# Antibody Fv design against a ribonuclease P protein

The target is the protein component of ribonuclease P from Ignavibacteria.

Target sequence: MKQFGLSTVEKLKRRNEIKKVISFGTTIFSADKKIKAIYFVEENQEKTAVKITPAVFKKLGCAVWRNRIKRLIRESYRLNKHELILKSTRKKKDLKIIFSPQNINEKTNKHVKLDEILPGMLDVINKIKEKI

Starting Fv: VH: QVQLQQSDAELVKPGASVKISCKASGYNITSHFLHWVKQKPEQGLEWIGYIYQEEGLIKYNEKFKGKATLTADKSSSTAYMQLNSLTSEDSAVYFCKMNGPAYWGQGTTLTVSS VL: DIVMTQSQKFMSTSLGNRVSVTCKASQNVDELLAWFQQKPGQSPKTLIYSANQLQSGVPDRFTGSGSGTDFTLTINNVQSEDLAEYFCQQVFSDTTTFGGGTKLEIK

A model of the two together, with the target as the first chain:
Amino acid sequence: MKQFGLSTVEKLKRRNEIKKVISFGTTIFSADKKIKAIYFVEENQEKTAVKITPAVFKKLGCAVWRNRIKRLIRESYRLNKHELILKSTRKKKDLKIIFSPQNINEKTNKHVKLDEILPGMLDVINKIKEKI
Amino acid sequence: QVQLQQSDAELVKPGASVKISCKASGYNITSHFLHWVKQKPEQGLEWIGYIYQEEGLIKYNEKFKGKATLTADKSSSTAYMQLNSLTSEDSAVYFCKMNGPAYWGQGTTLTVSS
Amino acid sequence: DIVMTQSQKFMSTSLGNRVSVTCKASQNVDELLAWFQQKPGQSPKTLIYSANQLQSGVPDRFTGSGSGTDFTLTINNVQSEDLAEYFCQQVFSDTTTFGGGTKLEIK
């Protein structure tokens, strides 16, 4: 499945679901201050999915740069998602998560690499896991 | 751990301006959607607008355009609402509220009296 | 703007009863609705978010139901501390709006 980084059920893409996360979700920051996450938790006996999306502001860089940040966020999530998904299933909790870069832009971080994103992503994923 | 603390009650004359503050403890208020809401005695709640300063987003209810000006300061983690050209119709309790669960300020009572 | 209508401005009940507060939206708001409790002299307190999700620290005798245009807040086993005004709010639109409120009196 090389052409799909996340399965369809793991993608947060509906506008109104994104609005729900923004309106009602809890905001957290990584210790290194490079990643912000907004997460929304529902009790759900019949559906235990974790859906995520990256969000990168236009002012942070050009489209190519922003798409690279989104790819790095998705890759970081894929590498570290399994324990979160297992706990979500065990606790019968649906999760919807928006990840955003913080204190990162094209002018200061022109050639962002995975090792600049991954520690912050792991930290916020673990913080969410501890809260559910 | 998040608390929103608003400035004290104000008694002002018609025609004046007032600036009400809302300060977050525990994190920076400029990294969130912050709403302002008006409540007159024995009346419902009216949404004034929001500010999300980190993103450069400000939106006003059309009814309050020209009446209210929303700003925020990152260094003090404080949001402000300025109300101009005050009349008795502006006498109300004003709340700040953040997106997310259960983050309302305690309210600031504004009394406009001649 | 999306108009949120709470048709009952006042309701009266007795301790231990079940009461339902209704809220109707002028157009579809999906489940993007919250319920608040406001006691006299206090700021609003969130009870229910996303139509049916109970806010942490709120007693489970409060429940929310509905989606789209018709929403209900149900209070089971009404207690004396439930004397308050109850408001709905839609967050479907960027121009968020509130219902007019329902004051609950307890005999």
């Amino acid at each position: 499945m090389k052409q799909f980084g996340l399965s369809t059920v793991e993608k947060l893409k509906r506008r109104n679901e994104i609005k729900k996360v923004i309106s009602f979700g809890t905001t957290i920051f990584s210790a290194d201050k490079k990643i912000k996450a907004i997460y929304f938790v529902e009790e759900n006996q019949e559906k235990t999915a974790v859906k995520i999306t990256p969000a990168v502001f236009k002012k942070l860089g050009c489209a190519v740069w922003r798409n690279r940040i989104k790819r790095l966020i998705r890759e970081s999530y894929r590498l570290n998602k399994h324990e979160l998904i297992l706990k979500s299933t065990r606790k019968k909790k649906d999760l919807k998560i928006i990840f955003s870069p913080q204190n990162i832009n094209e002018k200061t971080n022109k050639h962002v690499k995975l090792d600049e994103i991954l520690p912050g992503m792991l930290d916020v994923i673990n913080k969410i896991k501890e809260k559910i | 751990q998040v608390q929103l603390q608003q400035s004290d009650a104000e008694l002002v004359k018609p025609g004046a301006s007032v600036k009400i503050s809302c300060k977050a403890s525990g994190y920076n208020i400029t990294s969130h959607f912050l709403h302002w809401v008006k409540q007159k005695p024995e009346q419902g709640l009216e949404w004034i607008g929001y500010i999300y300063q980190e993103e450069g987003l400000i939106k006003y209810n059309e009814k309050f355009k020209g009446k209210a000006t929303l700003t925020a300061d990152k260094s003090s983690s404080t949001a402000y609402m300025q109300l101009n050209s005050l009349t008795s119709e502006d006498s109300a309790v004003y709340f700040c509220k953040m997106n997310g669960p259960a983050y309302w300020g305690q309210g600031t009572t504004l009394t406009v009296s001649s | 703007d999306i108009v949120m209508t709470q048709s009952q401005k006042f309701m009266s009940t007795s301790l231990g009863n079940r009461v339902s507060v209704t809220c109707k939206a002028s157009q579809n708001v999906d489940e993007l609705l919250a319920w608040f409790q406001q006691k006299p002299g206090q700021s609003p307190k969130t009870l229910i978010y996303s139509a049916n999700q109970l806010q942490s620290g709120v007693p489970d005798r409060f429940t929310g139901s509905g989606s789209g245009t018709d929403f209900t807040l149900t209070i089971n086993n009404v207690q004396s501390e439930d004397l308050a005004e109850y408001f709905c709010q839609q967050v479907f639109s960027d121009t968020t709006t509130f219902g007019g409120g329902t004051k609950l009196e307890i005999k």

The site combines a helical stretch (R15 to F24), strand residues including T27, F29, K36, I38 and F40, and an area around F57 and K59. Target residues have no prefix, while H: and L: mark the binder's heavy and light chains, each numbered sequentially.

All structures and binding effects here are computed, not measured. Each mutant is built on and compared with the working design, the best so far, and its mutations carry forward only where stated.

## 1. H:Y52V + L:L32Y

If H:Y52V + L:L32Y is introduced, binding is predicted to weaken sharply. Valine cannot make the hydrogen bond from H:Y52 to K36, and neighbouring heavy-chain contacts also disappear. L:Y32 keeps K20 and bonds to the N16 backbone, but loses leucine's packing against K19.

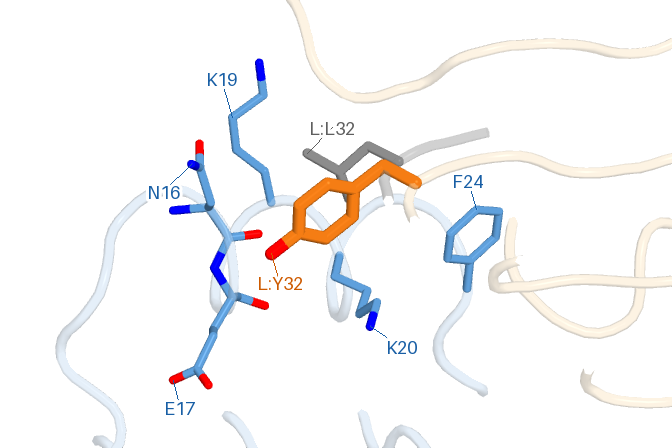
L:L32Y near N16, K19 and K20, with the old side chain gray, the new one orange and target residues blue. Throughout, dashed lines are the polar contacts of just the one model drawn; the discussion ignores those that don't recur across predictions.

## 2. H:H32F + H:Q53E

With H:H32F + H:Q53E, predicted affinity increases. Histidine rests against T27, whereas the more hydrophobic H:F32 also reaches F29. H:E53 brings a negative charge just within reach of K59, where glutamine had no stable contact. Either could help, and both enter the working design.

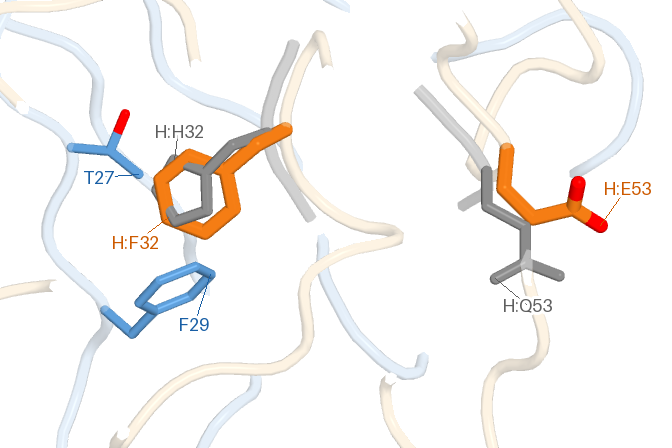
H:H32F + H:Q53E, shown with T27 and F29.

## 3. L:S50D + L:D94L

The L:S50D + L:D94L variant is expected to bind much more weakly, and its placement on the target is unreliable. The old contacts suggest reasons: aspartate puts a charge where L:S50 lay against F24 and F40, and leucine cannot replace the salt bridge from L:D94 to K19.

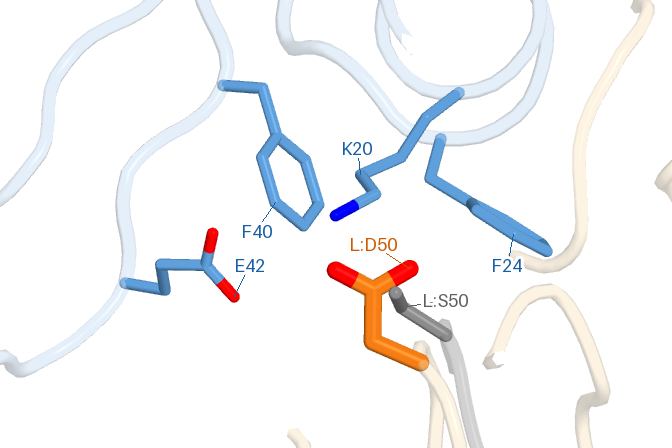
L:S50D overlaid on the earlier design's pose, near K20, F24, F40 and E42.

## 4. H:Y52R + H:N99Q

The H:Y52R + H:N99Q mutant should, by prediction, bind far less tightly. H:R52 still meets F57, but replaces the hydrogen bond to K36 with a probably repulsive positive charge, and H:E54 loses its salt bridge to that lysine. The longer H:Q99 gives up asparagine's bond to the I22 backbone and only grazes I22 and I38.

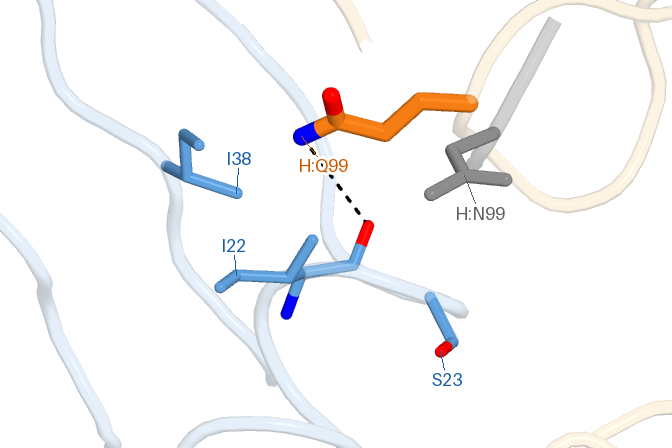
H:N99Q beside I22, S23 and I38.

## 5. H:S31D + H:G100P

Next is H:S31D + H:G100P, modelled as a tighter binder. H:D31 keeps serine's contacts with F29 and K36 and adds a hydrogen bond to Q102. H:G100 had a backbone bond to S23, whereas H:P100 nestles against I22, G25 and I38 and bonds through its backbone to T27. The ring plausibly fills space and stiffens CDR-H3, though its contribution is not isolated. Both mutations are kept.

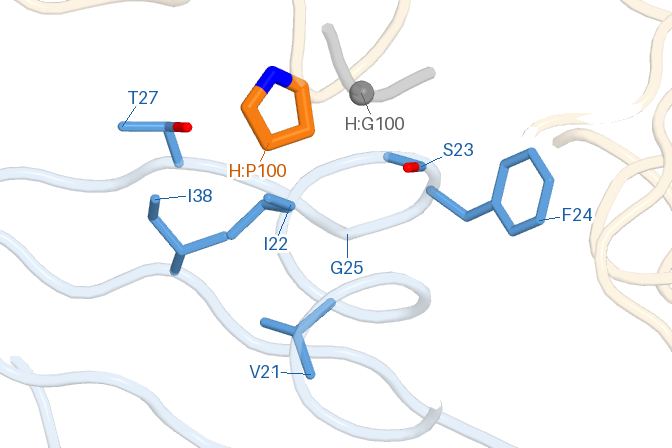
H:G100P among I22, S23, G25, T27 and I38.

## 6. H:E55A + H:P100N

If H:E55A + H:P100N is introduced, predicted binding stays about the same. Alanine still contacts F57, suggesting that this contact needs no carboxylate. H:N100 stays against G25 and I38 and hydrogen-bonds to the backbone of V21, I22 and G25, perhaps compensating for the lost ring.

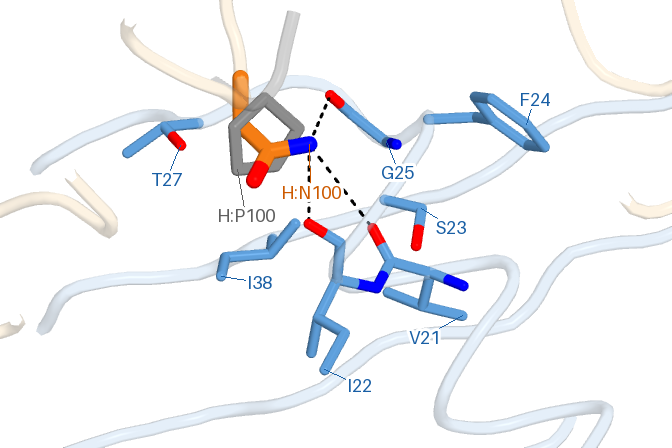
H:P100N with V21, I22, G25, T27 and I38.

## 7. H:P100N + L:Q53K

With H:P100N + L:Q53K, affinity is expected to decrease. L:Q53 only brushed E42, while lysine forms a salt bridge there and leans on F40. This time, however, H:N100 misses V21 and I38, and H:Y52 loses F57. The heavy-chain losses may outweigh the new charge pair.

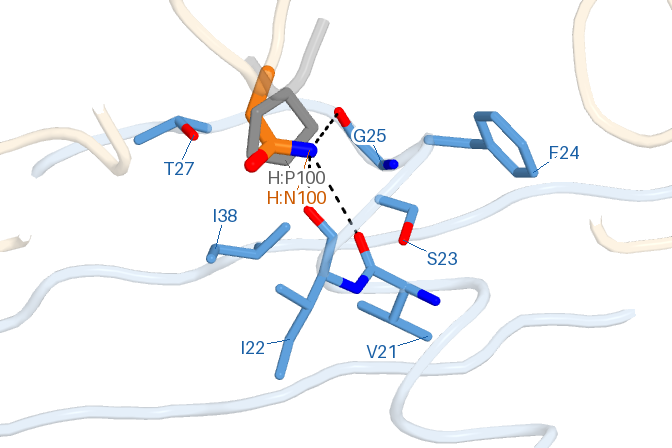
H:P100N near I22, G25, T27 and I38.

## 8. L:L32S + L:V91P

The L:L32S + L:V91P variant is predicted to bind much more weakly. Proline retains valine's contacts with S23 and F24, but serine abandons leucine's packing against N16 and K20, and L:F92 loses its backbone bond to R15. Lost helix coverage is a likely cost, although proline could also distort CDR-L3.

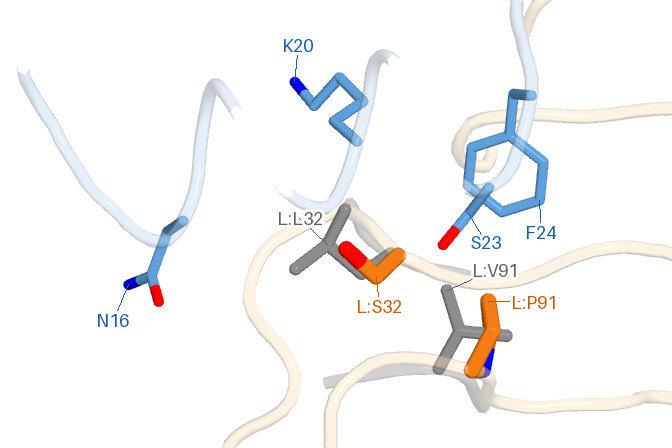
L:L32S + L:V91P beside N16, K20, S23 and F24.

## 9. L:L33I + L:Y49R

The L:L33I + L:Y49R mutant should bind about as well as the working design, according to the prediction. Either side chain at L:33 only skims F24. L:R49 loses tyrosine's contact with F40 but stays against F24 and bonds to its backbone, apparently an even trade.

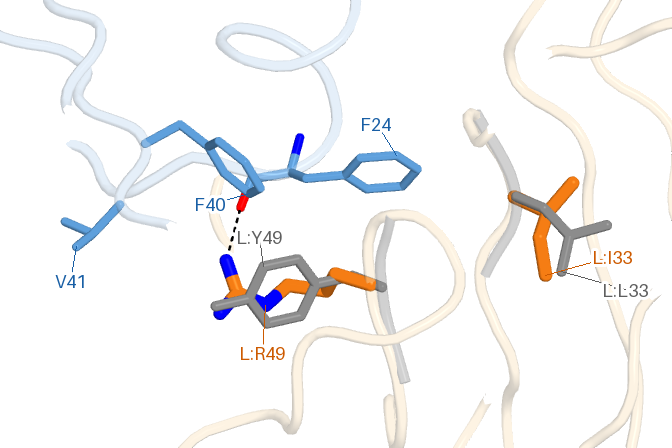
L:L33I + L:Y49R near F24, F40 and V41.

## 10. H:P100L + L:D94E

Next is H:P100L + L:D94E, modelled as a far looser binder. Leucine contacts F24, G25 and I38 but loses proline's hold on I22 and T27. L:E94 keeps the negative charge yet forms neither of aspartate's salt bridges, to R15 or K19, suggesting that side-chain length matters here.

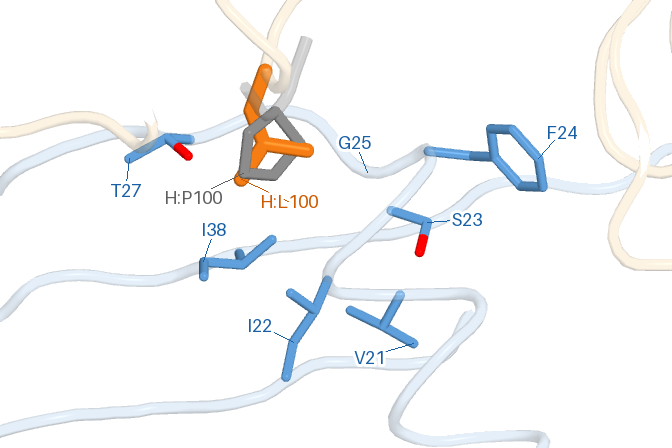
H:P100L among I22, F24, G25, T27 and I38.

## 11. H:E55G + H:N99T

If H:E55G + H:N99T is introduced, binding is predicted to improve. Glycine makes only glancing contact with F57, which glutamate lay against, and with K59. Threonine drops asparagine's bond to the I22 backbone and merely brushes I22 and S23. The contacts do not explain the gain. Both mutations join the working design.

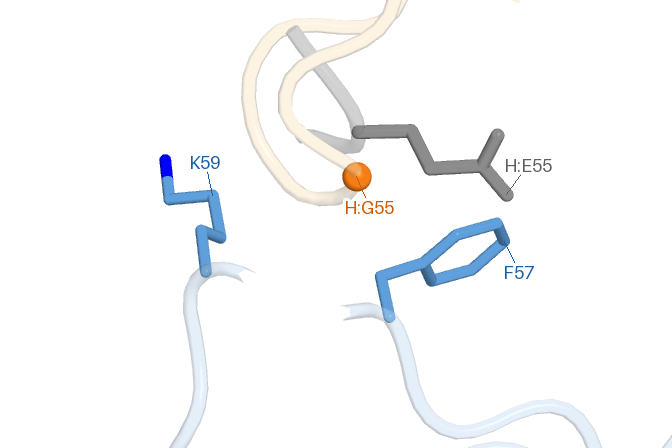
H:E55G beside F57 and K59.

## 12. H:G55E + L:S50I

With H:G55E + L:S50I, predicted affinity decreases. The restored glutamate rests against F57 again, and isoleucine adds K20 and E42 to serine's contacts with F24 and F40. The reversion may undo part of the previous gain, or a bulky nonpolar group may sit poorly beside these charged residues.

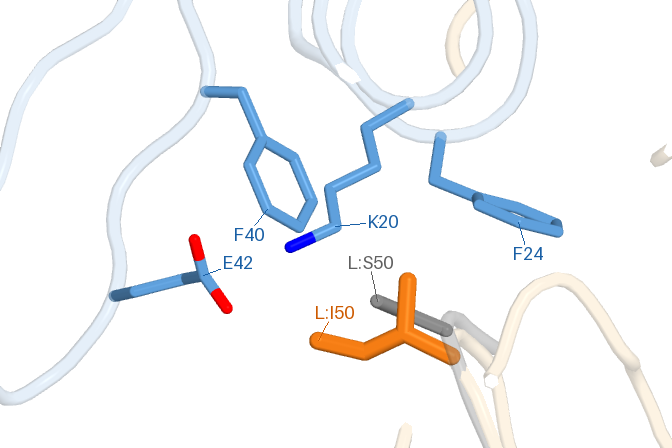
L:S50I among K20, F24, F40 and E42.

## 13. L:L33I + L:S50G

The L:L33I + L:S50G variant is expected to bind on par with the working design. L:I33 again only skims F24. Glycine gives up most of serine's contact with F24 and F40, while L:Q53 gains contacts with E42 and the V41 backbone, possibly making up the difference.

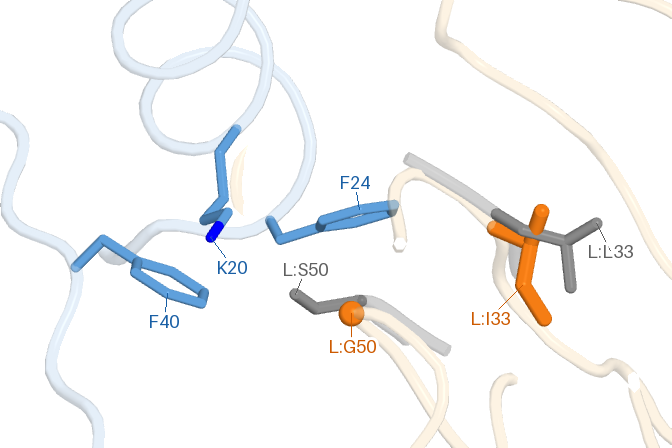
L:L33I + L:S50G near K20, F24 and F40.

## 14. H:Y27L + L:L32Q

The H:Y27L + L:L32Q mutant should, by prediction, bind far less tightly, and no dependable binding geometry emerges. It removes an aromatic partner of F29 and puts a polar amide where leucine covered N16, K19 and K20. Either change could be responsible.

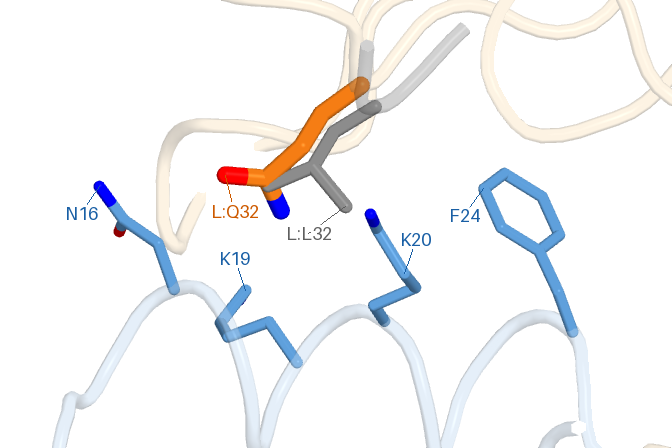
L:L32Q overlaid on the earlier design's pose, near N16, K19, K20 and F24.

## Final design

The best design is mutant 11, carrying H:S31D + H:H32F + H:Q53E + H:E55G + H:N99T + H:G100P with the original light chain. It is predicted to bind far better than the start, with a confidently modelled interface.

Final Fv: VH: QVQLQQSDAELVKPGASVKISCKASGYNITDFFLHWVKQKPEQGLEWIGYIYEEGGLIKYNEKFKGKATLTADKSSSTAYMQLNSLTSEDSAVYFCKMTPPAYWGQGTTLTVSS VL: DIVMTQSQKFMSTSLGNRVSVTCKASQNVDELLAWFQQKPGQSPKTLIYSANQLQSGVPDRFTGSGSGTDFTLTINNVQSEDLAEYFCQQVFSDTTTFGGGTKLEIK

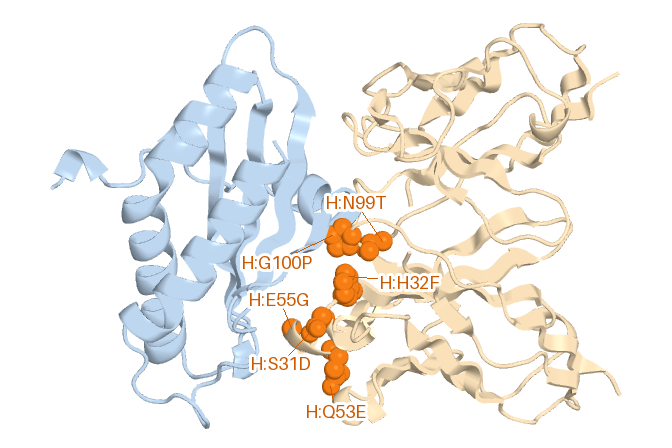
The final complex, with the target pale blue, the binder pale orange and side chains that differ from the start as orange spheres.

## What the target wants

Because the mutations come in pairs, individual preferences are inferences. Along the helix, the predictions favor leucine at L:32 against N16, K19 and K20, and a short acid at L:94 for R15 and K19. They also favor tyrosine at H:52, bonding to K36 and contacting F57. Every mutant that replaces one of these residues fares far worse.

Around F29, the favored arrangement has aromatics at H:27 and H:32, with aspartate at H:31. Proline at H:100 suits the I22, G25 and I38 surface, with asparagine tolerated in one pairing. The best design also has small residues at H:55 and H:99 and glutamate at H:53 near K59. Beside F24 and F40, serine or glycine suits L:50, while L:49 accepts tyrosine or arginine.

The predictions argue against positive charge next to K36, an acid or bulk at L:50, and leucine at H:100. Extra contacts alone are no reason to expect tighter binding.